# Designing a minibinder against YqfC

An arginine stood on a loop at the rim of the site, placing a positive charge beside a largely hydrophobic set of strands. It belonged to the target, sporulation protein YqfC from Bacillota.

Target sequence: MKGNKELLKKQRAKFKSAFVNILEIPPDIALNLPRITMLGNLQLNIENHKGITEYSDSRIRIMVTRGYLDIGGNSLVLRSVQLDEIVINGEINEIKITITG

Starting minibinder, 94 residues: DDDDNVLLRVRGRIRRRRDDDDDDDDERTLTITPPNIPANGRVVIEFGPDGTVTLRIIAPGTNRYVRLEFDLPVDDEDDDRVYDLTFEIRAILN

The predicted pose of the binder on its target:
């Protein structure tokens, strides 16, 4: 467990301010929060979303608790849209996460 | 740095405006640009309860991963600064 921080340091992450912290809040108190899984550059799976507000072959906006996601890419399609899961296929070039609060 | 081995770039940005009569929205963004994720590679992004974001970058065909946690602090002072930071995550396993 402790070795994971050394792997991070070997990646030579450069930061100029205190933007990277490790929070100690257990995940089990954070119910129904969004989870995004990217498989290569070709597929995104978004869980616990609050709906899609924009859709095109180059940009998809998905509302989530405490913010929204902007997915940028090429040939984006909604492969699946279910109650708590969205699957997007295409060439994914950018994931922009906006946290509002 | 060797750009050929960069799996993804993560750029964090905090913009806070505290004008009297304009938008007062706090906006914290994290932009992920995945230039070289291998076909079987996975990146898992999870939101935390206080606006934290956790990334797990999982090596293809394994359970090994790098975990990054981003807590994008907002200075509560009347400060309209943009804080930019960039992280490059490189392939360690080839």
């Amino acid at each position: 467990m402790k070795g994971n921080k050394e792997l991070l340091k070997k990646q030579r992450a450069k930061f100029k301010s205190a933007f990277v912290n490790i929070l100690e809040i257990p995940p089990d108190i954070a119910l129904n929060l969004p989870r995004i899984t990217m498989l290569g550059n070709l597929q995104l799976n978004i869980e616990n979303h609050k709906g899609i507000t924009e859709y095109s072959d180059s940009r998809i906006r998905i509302m989530v608790t405490r913010g929204y996601l902007d997915i940028g890419g090429n040939s984006l399609v909604l492969r699946s849209v279910q109650l708590d899961e969205i699957v997007i296929n295409g060439e994914i070039n950018e994931i922009k996460i906006t946290i509002t609060g | 740095d060797d750009d050929d081995n960069v799996l993804l770039r993560v750029r964090g940005r905090i913009r806070r405006r505290r004008d009297d009569d304009d938008d007062d929205d706090d906006e914290r963004t994290l932009t992920i640009t995945p230039p070289n994720i291998p076909a079987n590679g996975r990146v898992v992004i999870e939101f935390g309860p206080d606006g934290t974001v956790t990334l797990r970058i999982i090596a293809p065909g394994t359970n090994r991963y790098v975990r990054l946690e981003f807590d994008l602090p907002v200075d509560d002072e009347d400060d309209d600064r943009v804080y930019d930071l960039t992280f490059e995550i490189r392939a360690i396993l080839n």

All structures and binding outcomes here were predicted by computer, and none was measured.

In the starting model, binder strand 2 paired its backbone with target I95, I97 and I99, while strand 3 paired with target P34, I36 and M38. The rim arginine, target R66, lay near the binder's own R28. A script applied each round of replacements to the current lead, and they were carried forward only if the variant ranked better. Replacements always refer to the binder.

## Round 1: V43T + P49D

V43 in strand 3 paired with target M38, and the loop residue P49 rested against target L33. The variant ranked worse. T43 kept the valine's contacts, while D49 traded L33 for a backbone hydrogen bond to target R66. The binder shifted and lost contacts with target G40 and N41, which may have outweighed that bond.

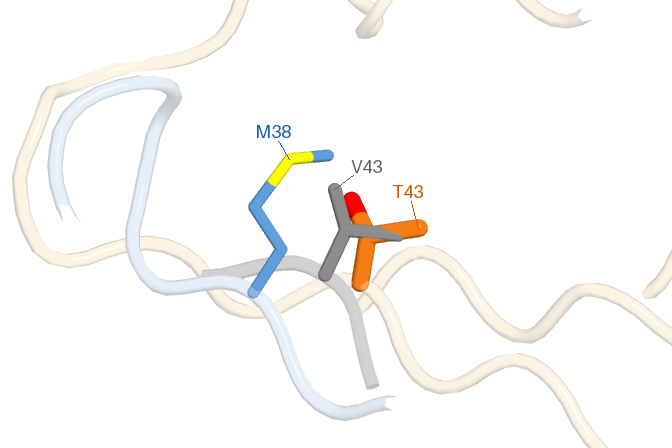
V43T beside target M38, with the old side chain gray, the new one orange and the target blue. Dashes in these pictures mark polar contacts in a single prediction; the text goes by what most predictions agree on, which may be fewer bonds.

## Round 2: E46I + T52W + E69F + L85Y

Of these four, only E46 in strand 3 steadily touched the target, forming a salt bridge with its R35. Predicted affinity decreased. I46 lay against target L33 and R35, and Y85 reached target F15, but these contacts apparently could not make up for the lost charge pair.

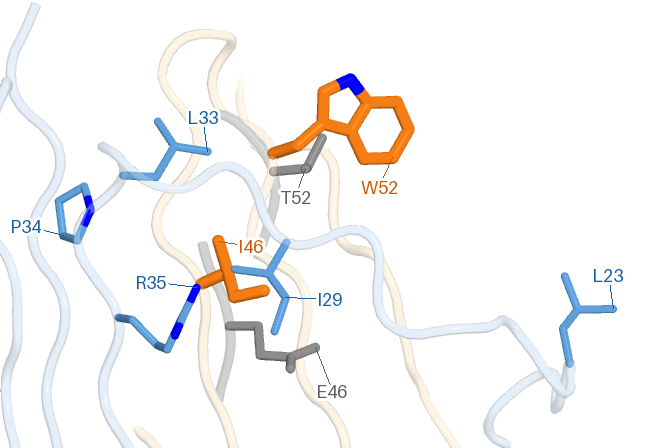
E46I and T52W with target L23, I29, L33, P34 and R35.

## Round 3: T33A + I45L + P49N + E69R

I45 in strand 3 paired with target I36, P49 met target L33, T33 grazed target N93, and E69 had no steady partner. The result was a large predicted loss, and the binder could not be placed reliably. Leucine favors strands less than the β-branched isoleucine does, which offered one possible cause.

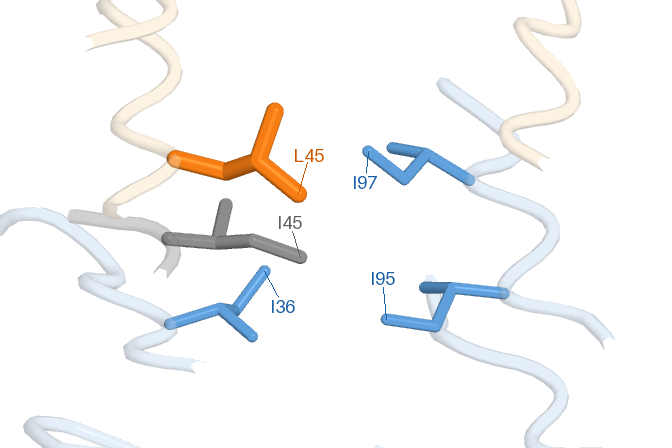
I45L with target I36, I95 and I97.

## Round 4: E27L + E46D + P49G + E69S

E27, E46 and P49 contacted target T98, R35 and L33, respectively, while E69 was free. Computed binding went down. L27 lost its contact and G49 made only faint ones. The shorter D46 kept the salt bridge but no longer packed against target R35, suggesting that charge alone did not preserve this interface.

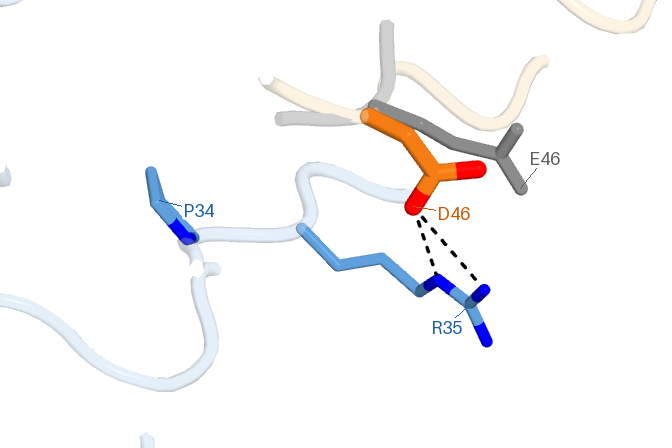
E46D beside target P34 and R35.

## Round 5: Y65V + E88I

Neither Y65 in strand 5 nor E88 in the helix had a lasting target contact. Together, the replacements were expected to hurt. V65 brushed target I22 and L23, and I88 met target Q11. Binder V43, however, lost its packing against target M38, so the cost may have come indirectly from a shifted pose.

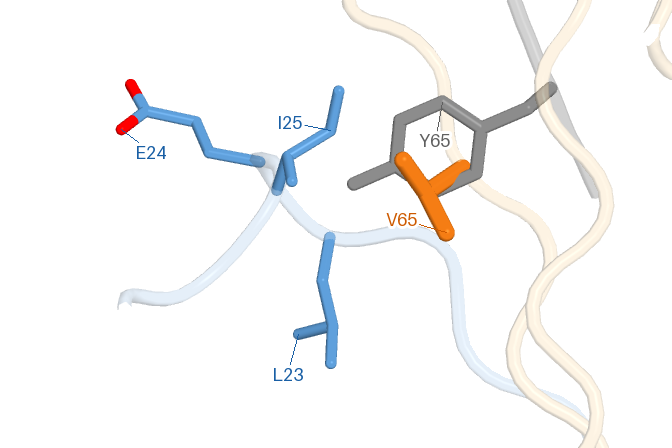
Y65V near target L23, E24 and I25.

## Round 6: E27M + I37F

E27 in strand 2 leaned on target T98, and the loop residue I37 fitted against target G40 and N41. This pair ranked far worse, with no dependable model of the complex. An aromatic ring may have crowded that target loop, though neither replacement was tested alone.

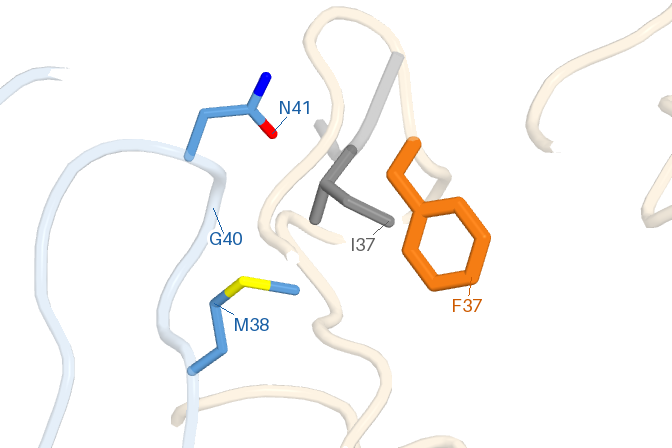
I37F laid onto the earlier design's pose, with target M38, G40 and N41.

## Round 7: R28E + T29N + F47L + D71E

In strand 2, R28 paired with target I99, and T29 touched target K96 and T98. F47 in strand 3 sat among target P34, V64, L69 and I97, while D71 had no partner. A predicted loss followed. Although E71 formed a salt bridge with target K16, E28 and N29 disengaged, and L47 reached only P34 and I97. Looser contact along both strands was the likely cost.

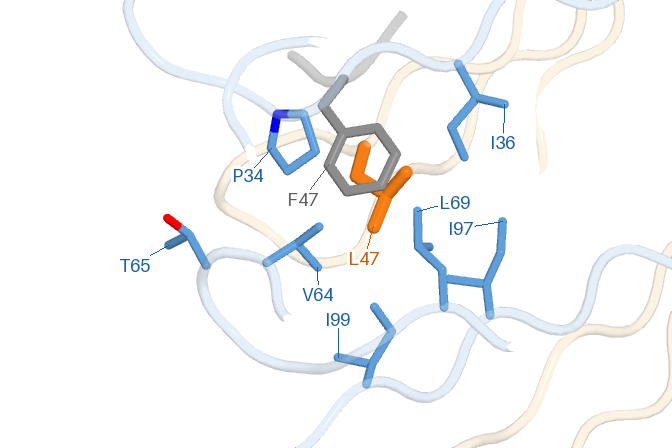
F47L among target P34, V64, L69 and I97.

## Round 8: L30Y + I37V + D50V + L68I

L30 in strand 2 paired with and packed against target I97, and I37 met target G40 and N41. D50 skimmed target R66, while L68 made no steady contact. Predicted affinity decreased sharply. No trustworthy pose emerged, so crowding by the larger tyrosine remained only a guess.

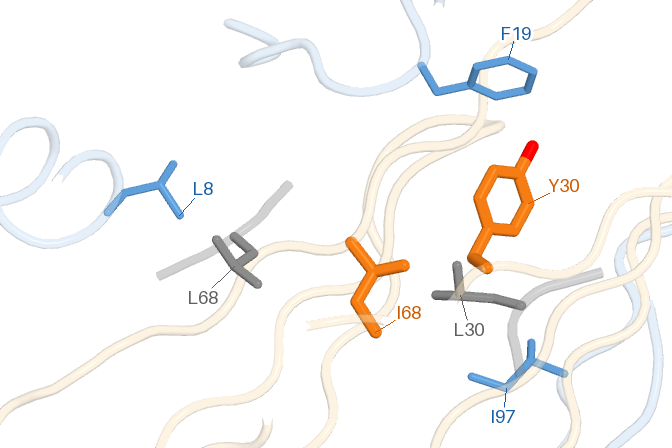
L30Y and L68I laid onto the earlier design's pose, with target L8, F19 and I97.

## Round 9: V44I + F47M + P49D + G51D

V44 touched target R35 and T37, F47 occupied the hydrophobic patch around target V64, P49 met target L33, and the loop residue G51 grazed target R66 and I99. Computed binding went up, and this variant became the current lead.

D51 formed a salt bridge with target R66, while the flexible M47 retained target P34, V64 and I97. I44 and D49 stayed against target R35 and L33, respectively. Giving the rim arginine an acidic partner plausibly helped, although no replacement was isolated.

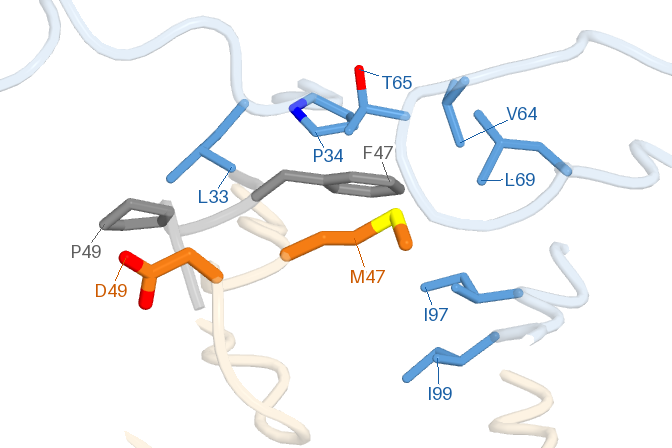
F47M and P49D with target L33, P34, V64, L69 and I97.

## Round 10: T31F + P38R + D50N + L68T

T31 in strand 2 contacted target E94, and L68 in strand 5 now rested on target F15. P38 brushed target G40, and D50 was free. The set was expected to hurt badly. F31 added target K96, but T68 scarcely reached F15, and both R38 and binder I37 lost G40. Those losses may have outweighed the added packing.

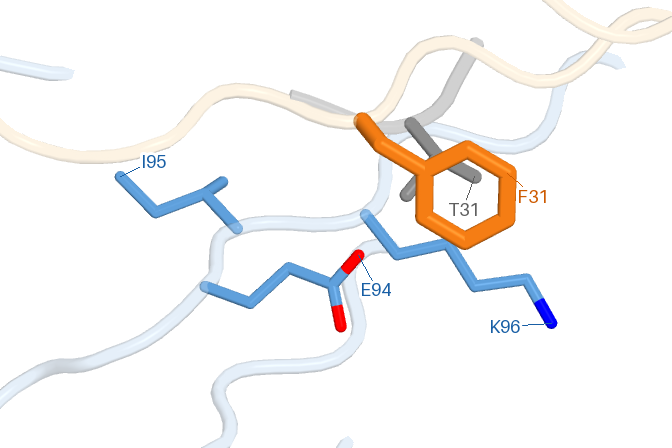
T31F beside target E94, I95 and K96.

## Round 11: D49I + R64K + L72K + A91S

D49 lay against target L33. The others made light contacts: R64 with target A18 and F19, L72 with target I99, and A91 with target F15. The variant ranked far worse. I49 kept L33 and gained a backbone hydrogen bond to target R66, while the other three lost touch. The shift brought binder R56 near target R35, possibly adding repulsion, but the contacts did not fully explain so large a drop.

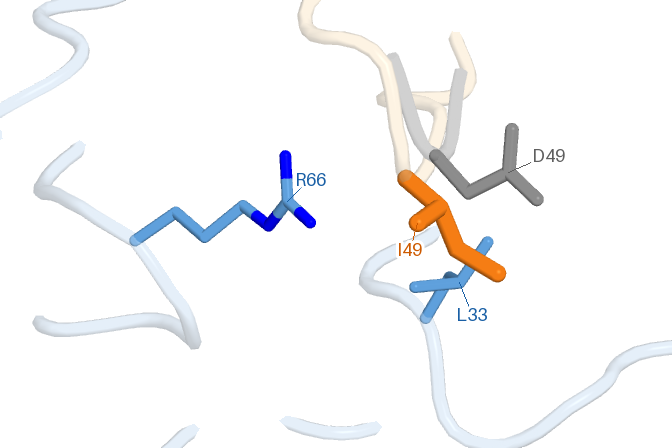
D49I with target L33 and R66.

## Round 12: I32Y + I45E

These isoleucines, one in each pairing strand, made backbone hydrogen bonds with target I95 and I36, respectively. Computed binding went down steeply, leaving no reliable pose. A carboxylate is costly to bury among hydrophobic side chains, so E45 was a reasonable suspect, as was the bulky Y32.

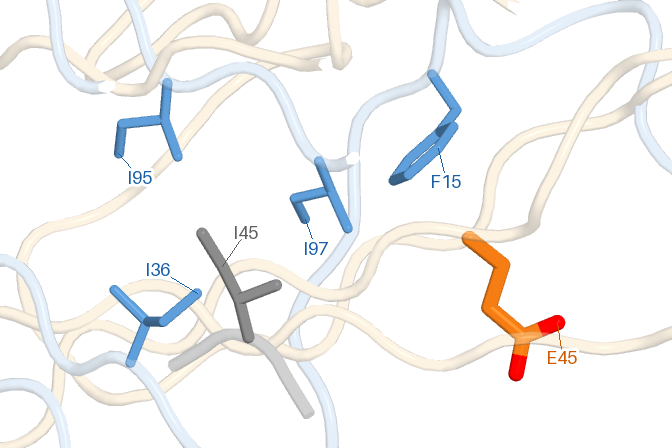
I45E laid onto the earlier design's pose, with target F15, I36, I95 and I97.

## Round 13: I37L + F87D

I37 sat against target G40 and N41, and F87 in the helix touched target Q11. The pair brought a predicted gain and was carried forward. L37 only grazed N41, and D87 had no steady partner. Elsewhere, binder E27 gained a hydrogen bond to target Y68, and binder Y65 settled on target L23. The benefit may therefore have come from the altered pose.

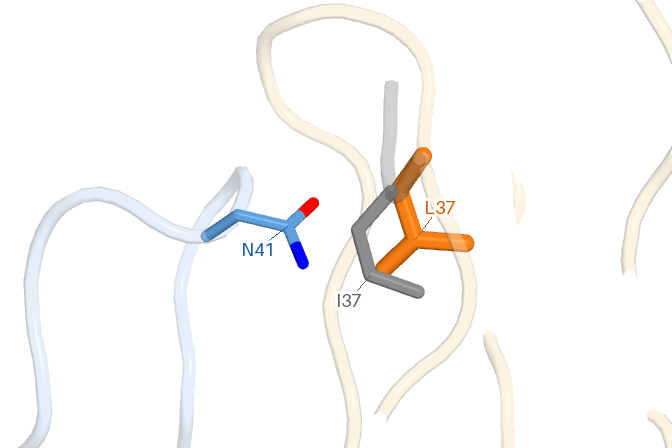
I37L near target N41, with the old binder laid onto the new pose.

## Round 14: P35Q + L37T + D51Y + Y65L

P35 made a backbone hydrogen bond to target N41, which L37 also brushed. D51 bridged to target R66, and Y65 paired with target L23. Predicted affinity decreased. T37, Y51 and L65 added packing against target G40, I99 and I25, respectively, but the P35 hydrogen bond and the salt bridge disappeared. Those polar contacts were probably worth more.

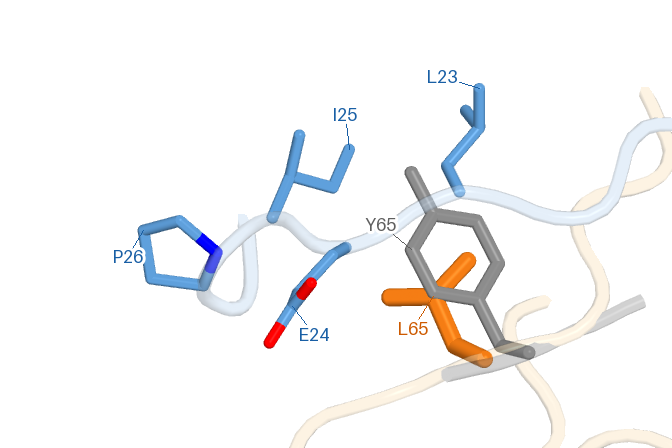
Y65L beside target L23, E24, I25 and P26.

## Round 15: R28T + M47L + V53H + R64D

R28 paired with target I99, M47 filled the hydrophobic patch, V53 in strand 4 touched target I97, and R64 skimmed target L23 and E24. The combination ranked worse. T28 kept its pairing, but H53 left I97 and D64 made no steady contact. L47 lost its backbone bond to target P34 and its packing against target V64 and I99. As in round 7, leucine seemed to lack the reach for this patch.

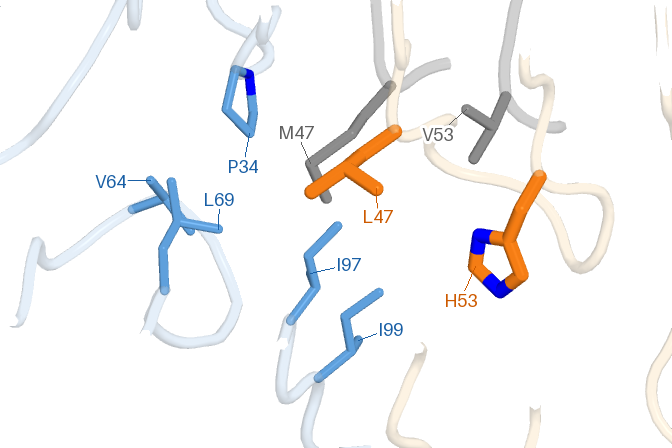
M47L and V53H with target P34, V64, L69, I97 and I99.

## Round 16: G12K + A39P + G41L + V43T

G41 and V43 made backbone hydrogen bonds with target G40 and M38, respectively. G12 in strand 1 grazed target F15, and the loop residue A39 was free. Predicted affinity increased, making this the current lead.

P39 gained a backbone bond with target G40, L41 and T43 kept theirs, and K12 had no steady partner. Binder P34 also hydrogen-bonded to target N41. Proline may have stiffened the loop in a suitable shape. V43T had been part of a losing pair in round 1, so its own effect stayed unclear.

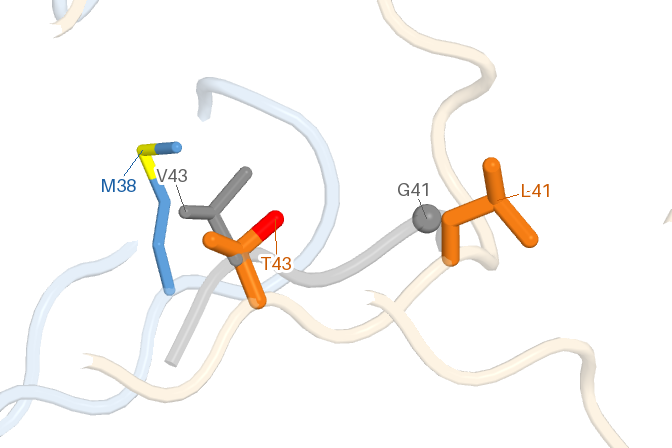
V43T and G41L near target M38, with the old binder laid onto the new pose.

## Round 17: E69D + Y83R

Neither E69 in strand 5 nor Y83 in strand 6 consistently touched the target. A large predicted loss resulted. D69 just reached target K16, R83 stayed free, and binder P34 lost its hydrogen bond to target N41 as the pose moved. These small changes did not readily account for the size of the loss.

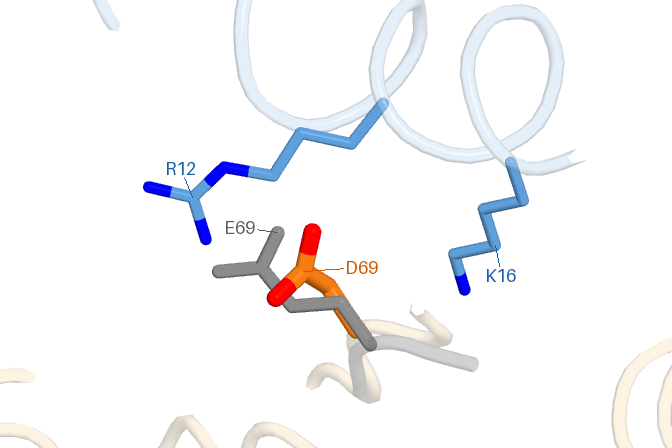
E69D near target R12 and K16.

## Round 18: R28H + I32Y + V53L + E69T

R28 paired with and packed against target I99, and hydrogen-bonded to the backbone of target G101. I32 paired with target I95, V53 lightly touched target I97 and I99, and E69 was free. Computed binding went far down.

H28 kept only its backbone pairing, Y32 stayed paired, and L53 pressed on I97. Binder M47 lost target V64, and binder P34 lost target N41. Bulkier residues at 32 and 53 may have pushed the interface out of place.

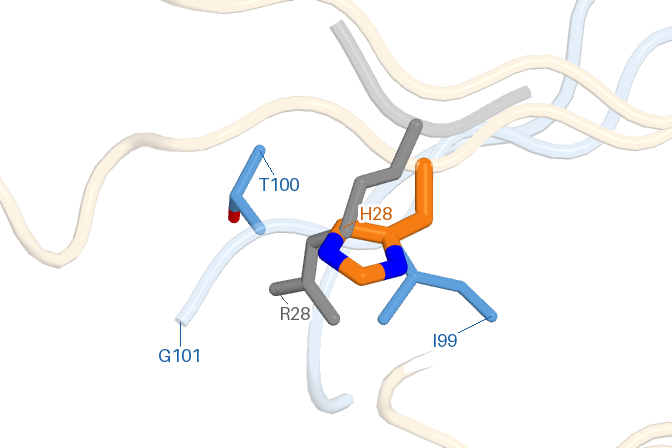
R28H beside target I99, T100 and G101.

## Round 19: D51L + V66R + R67K + L85W

D51 held the salt bridge with target R66, while the other three lacked steady contacts. These replacements were expected to hurt. L51 lay against that arginine without balancing its charge. The binder's new R66, K67 and W85 met target S17, K16 (faintly) and F15, respectively. Binder M47 lost its backbone bond and much of its packing, which probably compounded the missing bridge.

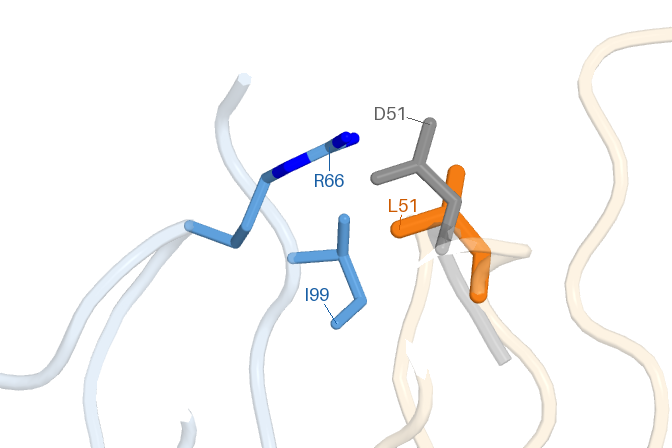
D51L with target R66 and I99.

## The resulting design

The best design came from round 16 and carried the replacements from rounds 9, 13 and 16. It ranked far better than the start, and its interface was predicted with confidence.

Final sequence: DDDDNVLLRVRKRIRRRRDDDDDDDDERTLTITPPNLPPNLRTIIEMGDDDTVTLRIIAPGTNRYVRLEFDLPVDDEDDDRVYDLTDEIRAILN

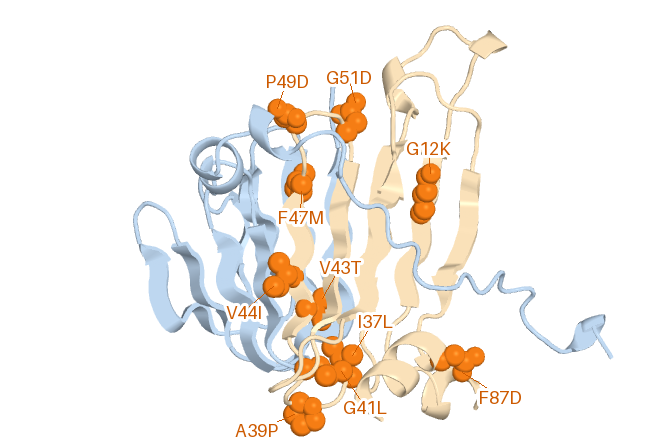
The whole final complex, with the target pale blue, the binder pale orange and side chains that differ from the start as orange spheres.

## What this target wanted from a binder

The predictions favored two paired strands: binder positions 28, 30 and 32 along target I99, I97 and I95, and positions 43, 45 and 47 along target M38, I36 and P34. The preferred side chains were arginine at 28, aliphatic residues at 30, 32 and 45, and a hydrophobic residue at 47 long enough to reach target V64, such as methionine. Acidic residues matched the target's arginines, with binder E46 facing R35 and binder D51 facing R66. Between the strands, a binder loop bearing P34, L37, P39 and L41 held target G40 and N41.

The predictions disfavored variants with tyrosine at 30 or 32, phenylalanine at 31 or 37, leucine or glutamate at 45, leucine at 47, or a hydrophobic residue in place of either bridging acid. Extra packing at the periphery generally failed to compensate for lost central contacts. Because every round combined replacements, these preferences for individual positions remained inferences.